Scientist: The target is an HTH marR-type domain-containing protein from Bacteria candidate phyla: MEFILQHKSDALLRDSLGVGFGQVQIMQALHRSVPLSQRTVASKLYQTEANVSRQLQLLKKKGLVSITRNRKDKRLRETALTAKGQKVFQKCEKILSAQHKELLKLLDDREVKAFDRAVSHLLKAL

The starting binder is a 125-residue nanobody: DVQLVESGGGLVQPGGSLRLSCAASGRSLFLSNMGWFRQAPGKAREFVVAINRNDNTYDAVSLEGRFTISRDNAKNTVYLQINSLRPEDTAVYYCASGLLFFFFFISSDDSWLYWGQGTLVTVSS

Folding the sequences together gives this model.
């Protein structure tokens, strides 16, 4: 289920806004009041620094993120959403929210709560 | 039954700080998306801050980093630290818990399954 949902979300986001689902996850991590290092972004998304660096360069080329070197430690790169990036991310969030609403319409409240409870029980054992 | 109970609200002076608590029962908060919302009198409920299942935090950019969420899984409790309180922060603050089976975090209130009753924060001189 998760793989199919992510694949459909990726196609929709690329068609509507020219960004992939993985790029939206990066933008979500950056949708904050404080810039993040590339290492922090990689750790939070369980991705390699190399992959995150590559995706951030693609997002920078689209004008969606800014990347600057830390003046106190030039090995550190700080990243943040640009104003354009914030607007694009908000549109991405609306698209994903509408998709979640459509999925929830397929279930009644009892089914939603039963599935959520089942996931909660399994997670306790882990 | 799942219950979220907020506490720690009250009257504070501008520039002060306050920590709100949200204790959960009937459901583990482990790996849950948790969020704080607020509703000022006569206004729509608005997103404040969230913590996702991986402990990544997201805050409303307009709140300028004054709001920090944290989680204590051992106590099954989520906290909201509010610093540099302003009169416009006067609101009822709500804790919410998201659906465990949606892996992408969304700040929309349509994605939040369980809600607390709220705790009032009043900021006045």
């Amino acid at each position: 289920m998760e793989f199919i949902l992510q694949h459909k979300s990726d196609a929709l986001l690329r068609d509507s806004l020219g960004v992939g689902f993985g790029q939206v996850q990066i933008m979500q991590a950056l949708h904050r009041s404080v810039p993040l290092s590339q290492r922090t972004v990689a750790s939070k998304l369980y991705q390699t620094e190399a992959n995150v660096s590559r995706q951030l360069q693609l997002l920078k080329k689209k004008g969606l993120v800014s990347i600057t070197r830390n003046r106190k430690d030039k090995r550190l790169r700080e990243t943040a959403l640009t104003a354009k990036g914030q607007k694009v991310f908000q549109k991405c969030e609306k698209i994903l929210s509408a998709q979640h609403k459509e999925l929830l319409k397929l279930l009644d409240d009892r089914e939603v709560k039963a599935f959520d409870r089942a996931v909660s029980h399994l997670l306790k054992a882990l | 039954d799942v219950q979220l109970v907020e506490s720690g609200g009250g009257l504070v002076q501008p520039g002060g700080s306050l920590r709100l608590s949200c204790a959960a029962s009937g459901r583990s908060l482990f790996l849950s998306n948790m969020g704080w919302f607020r509703q000022a009198p006569g206004k729509a409920r608005e997103f404040v801050v969230a913590i996702n299942r991986n402990d990544n935090t997201y805050d409303a950019v307009s709140l300028e980093g004054r709001f920090t969420i944290s989680r204590d899984n051992a106590k099954n409790t989520v906290y909201l630290q509010i610093n540099s309180l302003r009169p416009e922060d006067t609101a009822v603050y709500y804790c919410a818990s998201g659906l465990l089976f949606f892996f992408f975090f969304i700040s929309s209130d349509d994605s939040w399954l369980y809600w607390g009753q709220g705790t009032l924060v009043t900021v006045s001189s």

Where do they meet?

Colleague: All structures and binding effects here are computed, not measured. Numbering is sequential along each chain, with no antibody scheme. The binder's CDR3 lays a hydrophobic stretch, L99 to I106, against target helices bearing F21, L96, L104 and F115. CDR2 meets the target's H31–S33 loop and K44, while CDR1 reaches target D116 and L123.

Scientist: In the model, does G98E+L99A tighten or loosen the complex?

Colleague: Neither; predicted binding is about the same, so the parent sequence, our best so far, stays. Binder E98 only grazes target H100, and A99 gives up leucine's packing against target L104 and V112. Binder F101 and L113 pick up those contacts, which may compensate.

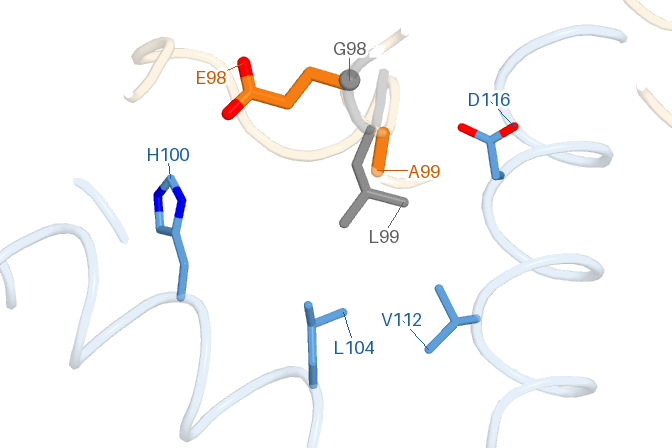
G98E+L99A near target H100, L104, V112 and D116, with old side chains gray, new ones orange and target residues blue. Throughout, dashed lines are the polar contacts of just the one model drawn; the text counts only contacts that most of the models share.

Scientist: Is the F101Y mutant a stronger or weaker binder than the parent sequence?

Colleague: Weaker, as predicted by the model. Binder F101 lies against target V112, F115 and D116. Tyrosine keeps F115 but otherwise meets target M1, E2 and L5, hydrogen-bonding to E2's backbone. The hydroxyl's need for a polar partner may draw the ring from its seat.

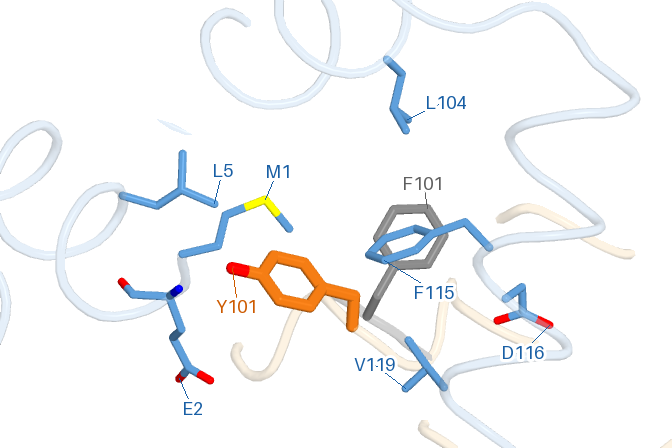
F101Y with target M1, E2, L5, F115 and D116.

Scientist: Does S28D+S107T+S111N bind more tightly than the parent sequence?

Colleague: Yes, it is predicted to, and all three changes carry forward. In CDR1, D28 forms a salt bridge with target K124, which serine hardly reaches. In CDR3, T107 keeps serine's hydrogen bonds to target E93 and adds packing, while N111 gains a hydrogen bond to target H100. Any of them could contribute.

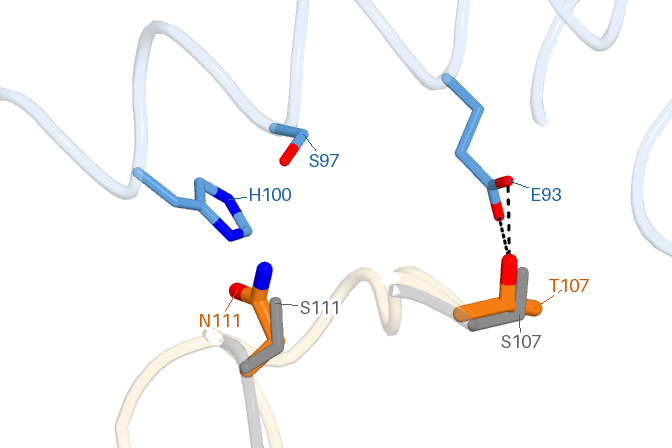
S107T+S111N with target E93, S97 and H100.

Scientist: Does T57Q+F104V compromise binding?

Colleague: No, its predicted binding roughly matches the parent sequence, which stays. Binder Q57 bonds to target R32 through its backbone instead of its side chain. Binder V104 loses the ring's packing against target F21, V24, Q25, Q28 and L96, making a backbone hydrogen bond to Q28 instead. Despite its broad contacts, that ring appears dispensable.

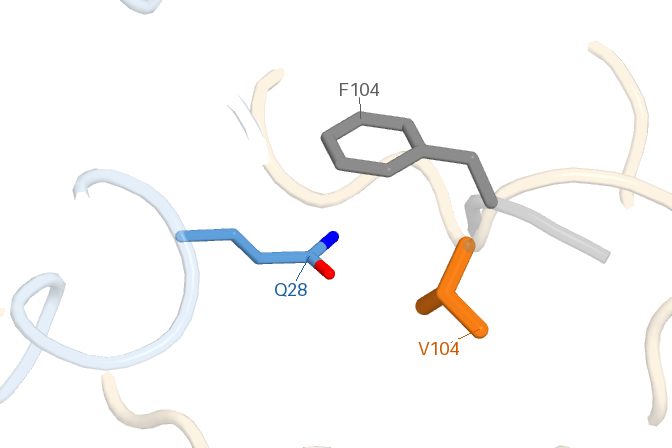
F104V beside target Q28, with the old binder laid onto the new pose.

Scientist: Is R27E+F104N+S108N affinity-enhancing, affinity-reducing or neutral?

Colleague: Affinity-reducing in the model. Binder position 27 switches its salt bridge from target D116 to R117. Binder N104, like valine, has just a backbone bond to target Q28, and N108 adds contact with target E93. The pose shifts, and CDR1 loses its salt bridge to target K124 and packing on L123. That may be the cost, though no single change can be blamed.

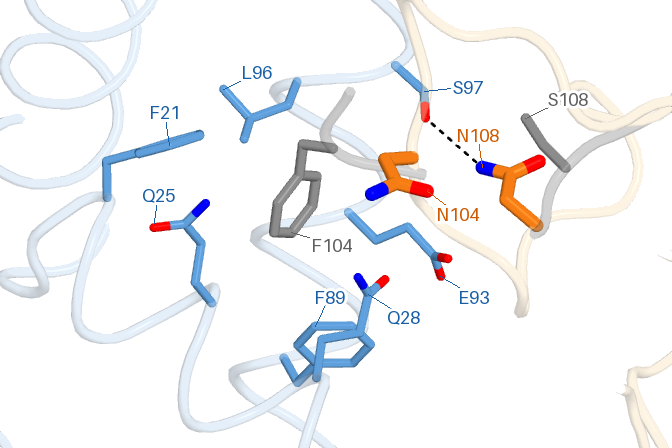
F104N+S108N with target F21, Q28, E93 and S97.

Scientist: Does D28Y+D59R+L99K weaken the interaction?

Colleague: Yes, the modelled interaction weakens. Binder Y28 rests against target K124 but cannot form aspartate's salt bridge. In CDR2, R59 trades hydrogen bonds with target S33 for a backbone bond to R32. Binder K99 keeps leucine's contact with target L104 and adds V112, but brings charge to a greasy patch. Each is a plausible penalty.

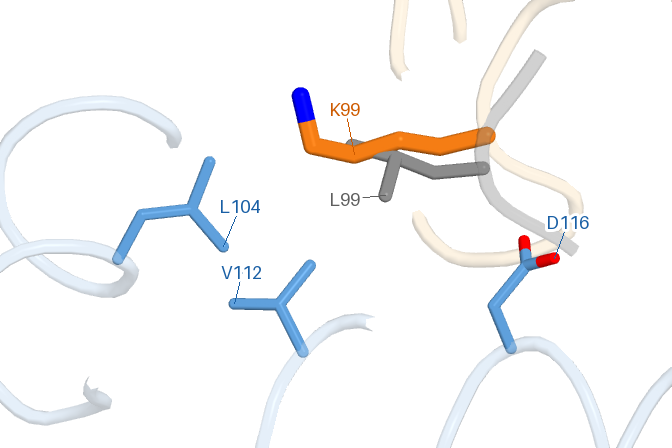
L99K with target L104, V112 and D116.

Scientist: Does Y58L+L100E+I106R tighten or loosen the modelled complex?

Colleague: It loosens it greatly. Binder R106 keeps only target H100 from isoleucine's contacts with E93, L96, S97 and H100. Binder E100 puts an acid beside target D116 and loses packing there, and position 58 moves from target Q28 to H31. Adding charges to the hydrophobic stretch probably hurts, since they are costly to strip of water.

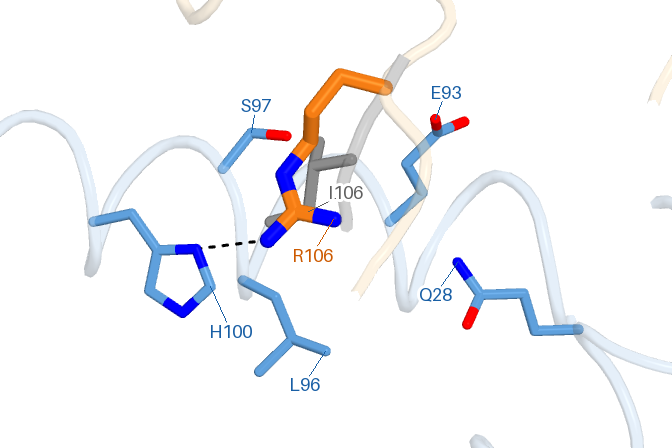
I106R with target E93, L96, S97 and H100.

Scientist: Is the L113Y mutant a stronger or weaker binder?

Colleague: Stronger in the prediction, and it becomes the parent sequence. Late in CDR3, leucine lies against target K113 and D116. Tyrosine lies against target V112 and K113 and hydrogen-bonds to D109. This partly polar helix face seems to suit a ring tipped with a hydroxyl.

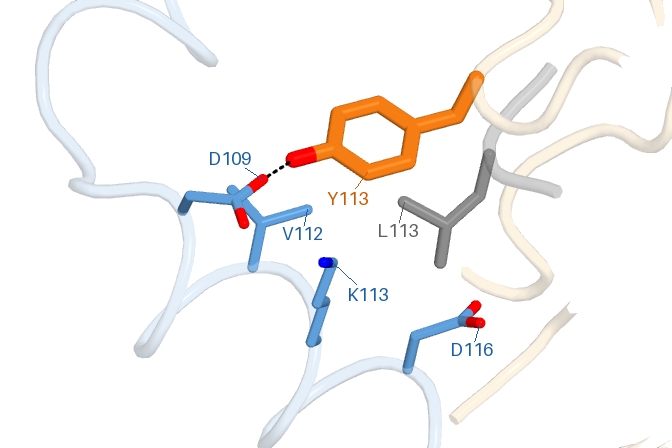
L113Y with target D109, V112, K113 and D116.

Scientist: Does S108Q+N111G bind more tightly than that parent sequence?

Colleague: Yes, computed binding is tighter, and both changes are kept. Binder Q108 exchanges serine's hydrogen bond to target S97 for packing against E93 and K94, while G111 largely lets go of S97. Binder D110 now bonds to that serine, and T107 gains target F89 and Q90. Glycine may help the loop settle, but its effect cannot be separated from glutamine's.

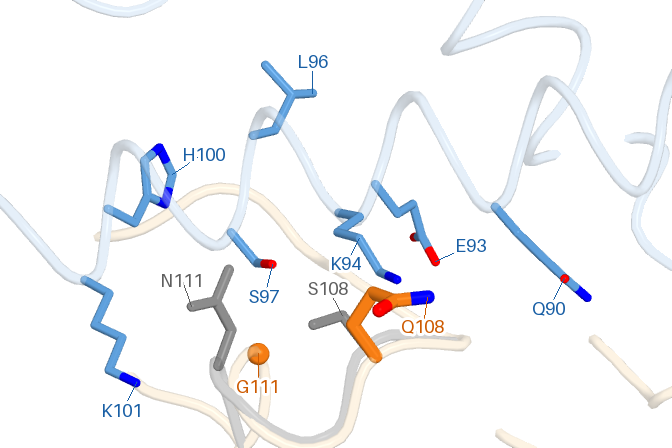
S108Q+N111G with target Q90, E93, K94 and S97.

Scientist: Does T57D+L100G+F104Y compromise binding?

Colleague: Yes, predicted binding suffers. Binder D57 turns a hydrogen bond with target R32 into a salt bridge, and Y104 leaves target Q28 for F21, L96 and H100. Binder G100 keeps its backbone bond to target D116 but has no side chain to cover V119, S120 and L123. That loss may outweigh the new contacts.

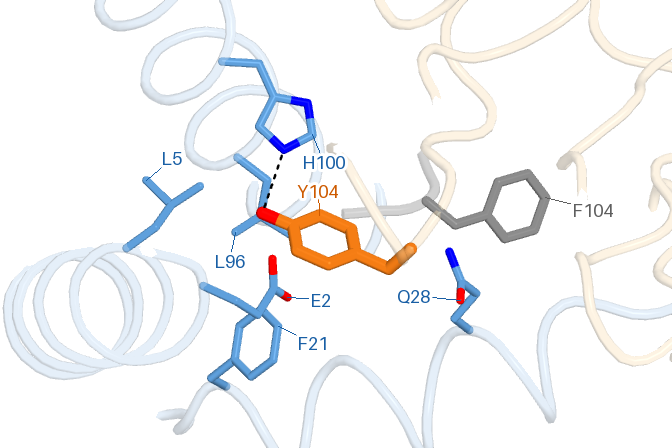
F104Y with target F21, Q28, L96 and H100.

Scientist: Does L100H+F103Y weaken the interaction?

Colleague: Yes, it is expected to. Binder H100 retains leucine's contacts and adds a hydrogen bond to target D116. Binder Y103, however, meets target E2 in place of L5, Q6, F21 and H100. As at binder position 101, a hydroxyl may unseat the ring, though the more polar histidine could also be responsible.

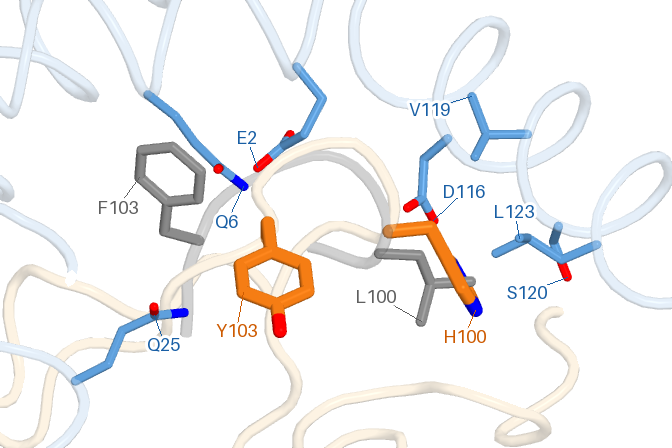
L100H+F103Y with target E2, Q6, D116, V119 and L123.

Scientist: How would you categorise L31Q for affinity?

Colleague: As affinity-reducing, by prediction. This CDR1 leucine covers target S120, L123 and K124, whereas glutamine holds only L123. With no other change involved, it suggests that this end of the helix prefers a nonpolar partner.

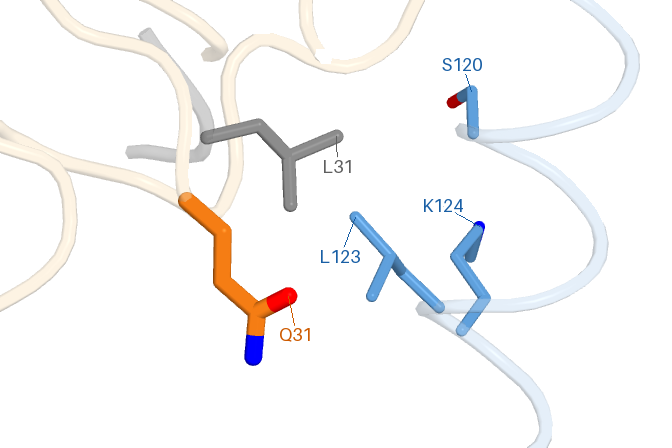
L31Q with target S120, L123 and K124.

Scientist: Does F101V+Y114P tighten or loosen the complex?

Colleague: It loosens the modelled complex sharply. Binder F101 sits against target L104, F115 and D116, and binder Y114 hydrogen-bonds to D116. Neither replacement keeps a lasting hold on the target. Valine is probably too short, and proline may also distort the base of CDR3.

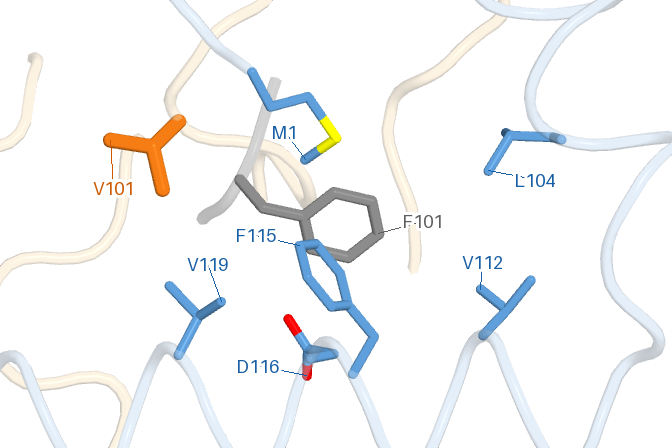
F101V with target L104, F115 and D116.

Scientist: Is L100I+D110G stronger or weaker than the parent sequence?

Colleague: Far weaker in the model. Binder I100 keeps target D116, V119 and S120 but misses L123. Binder G110 bonds to target S97 through its backbone, replacing aspartate's side-chain bond. These modest differences don't explain so large a drop.

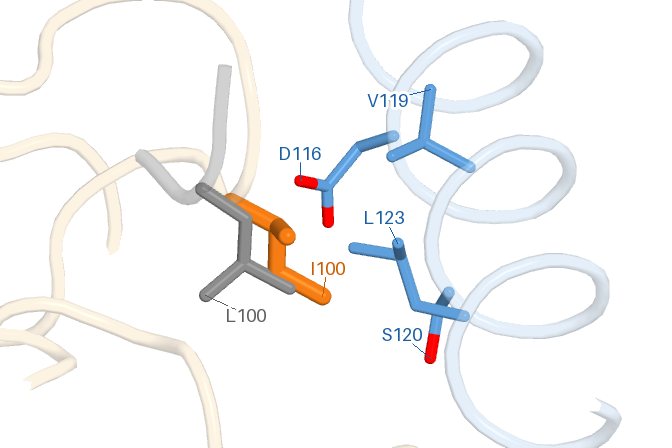
L100I with target D116, V119, S120 and L123.

Scientist: Does the N56I+F103Q mutant bind more tightly?

Colleague: No, it is predicted to bind less tightly. In CDR2, I56 still leans on target K44 but loses asparagine's hydrogen bond. Binder Q103 keeps target F21 and H100 while losing L5 and Q6. Either loss could matter.

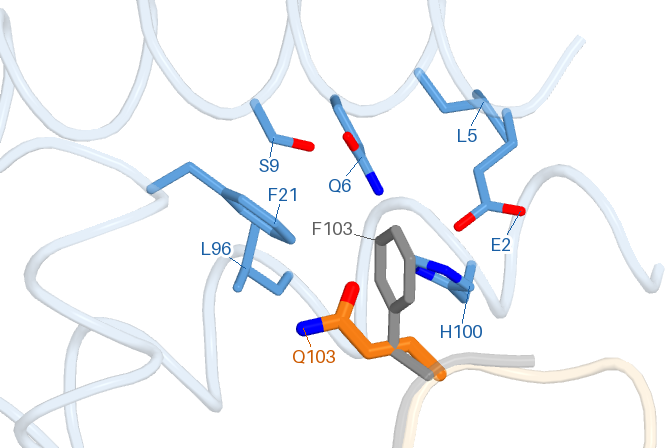
F103Q with target L5, Q6, F21 and H100.

Scientist: Which design comes out best overall?

Colleague: The one carrying S28D+S107T+S108Q+S111G+L113Y, with position 111 reaching glycine by way of asparagine. It is predicted to bind far better than the start, with a confidently modelled interface: DVQLVESGGGLVQPGGSLRLSCAASGRDLFLSNMGWFRQAPGKAREFVVAINRNDNTYDAVSLEGRFTISRDNAKNTVYLQINSLRPEDTAVYYCASGLLFFFFFITQDDGWYYWGQGTLVTVSS

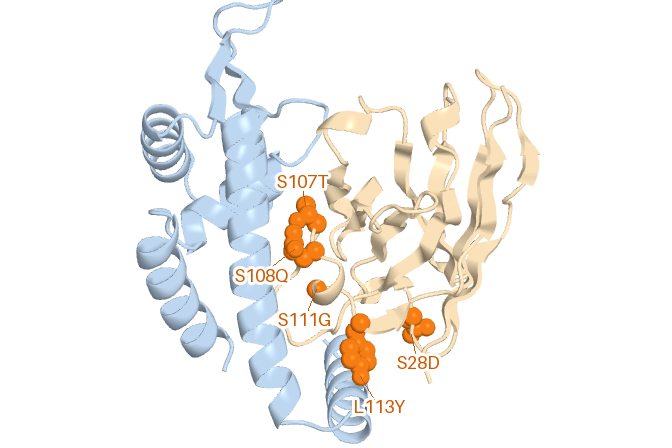
The whole final complex, target pale blue and binder pale orange, with side chains that differ from the start as orange spheres.

Scientist: So what does this target want from a binder?

Colleague: The predictions favor a hydrophobic core with polar contacts around it. On the binder, single changes support phenylalanine at 101, leucine at 31, and tyrosine at 113 reaching target D109. Combined changes suggest, less directly, keeping binder L100, F103 and I106.

Around that core, the favored binder has an acid at 28 facing target K124, T107 and Q108 against target E93, and glycine at 111, though these gains come in groups. It also retains hydrogen bonds from binder N56, D59, D110 and Y114 to target K44, S33, S97 and D116, respectively.

Binder positions 99 and 104 can shrink to alanine and valine with little predicted effect in the combinations tried. The predictions argue against adding charge to the hydrophobic stretch, putting hydroxyls on the rings at binder 101 and 103, or shortening the side chains at 100 and 101, even when the mutant gains a hydrogen bond or salt bridge along the way.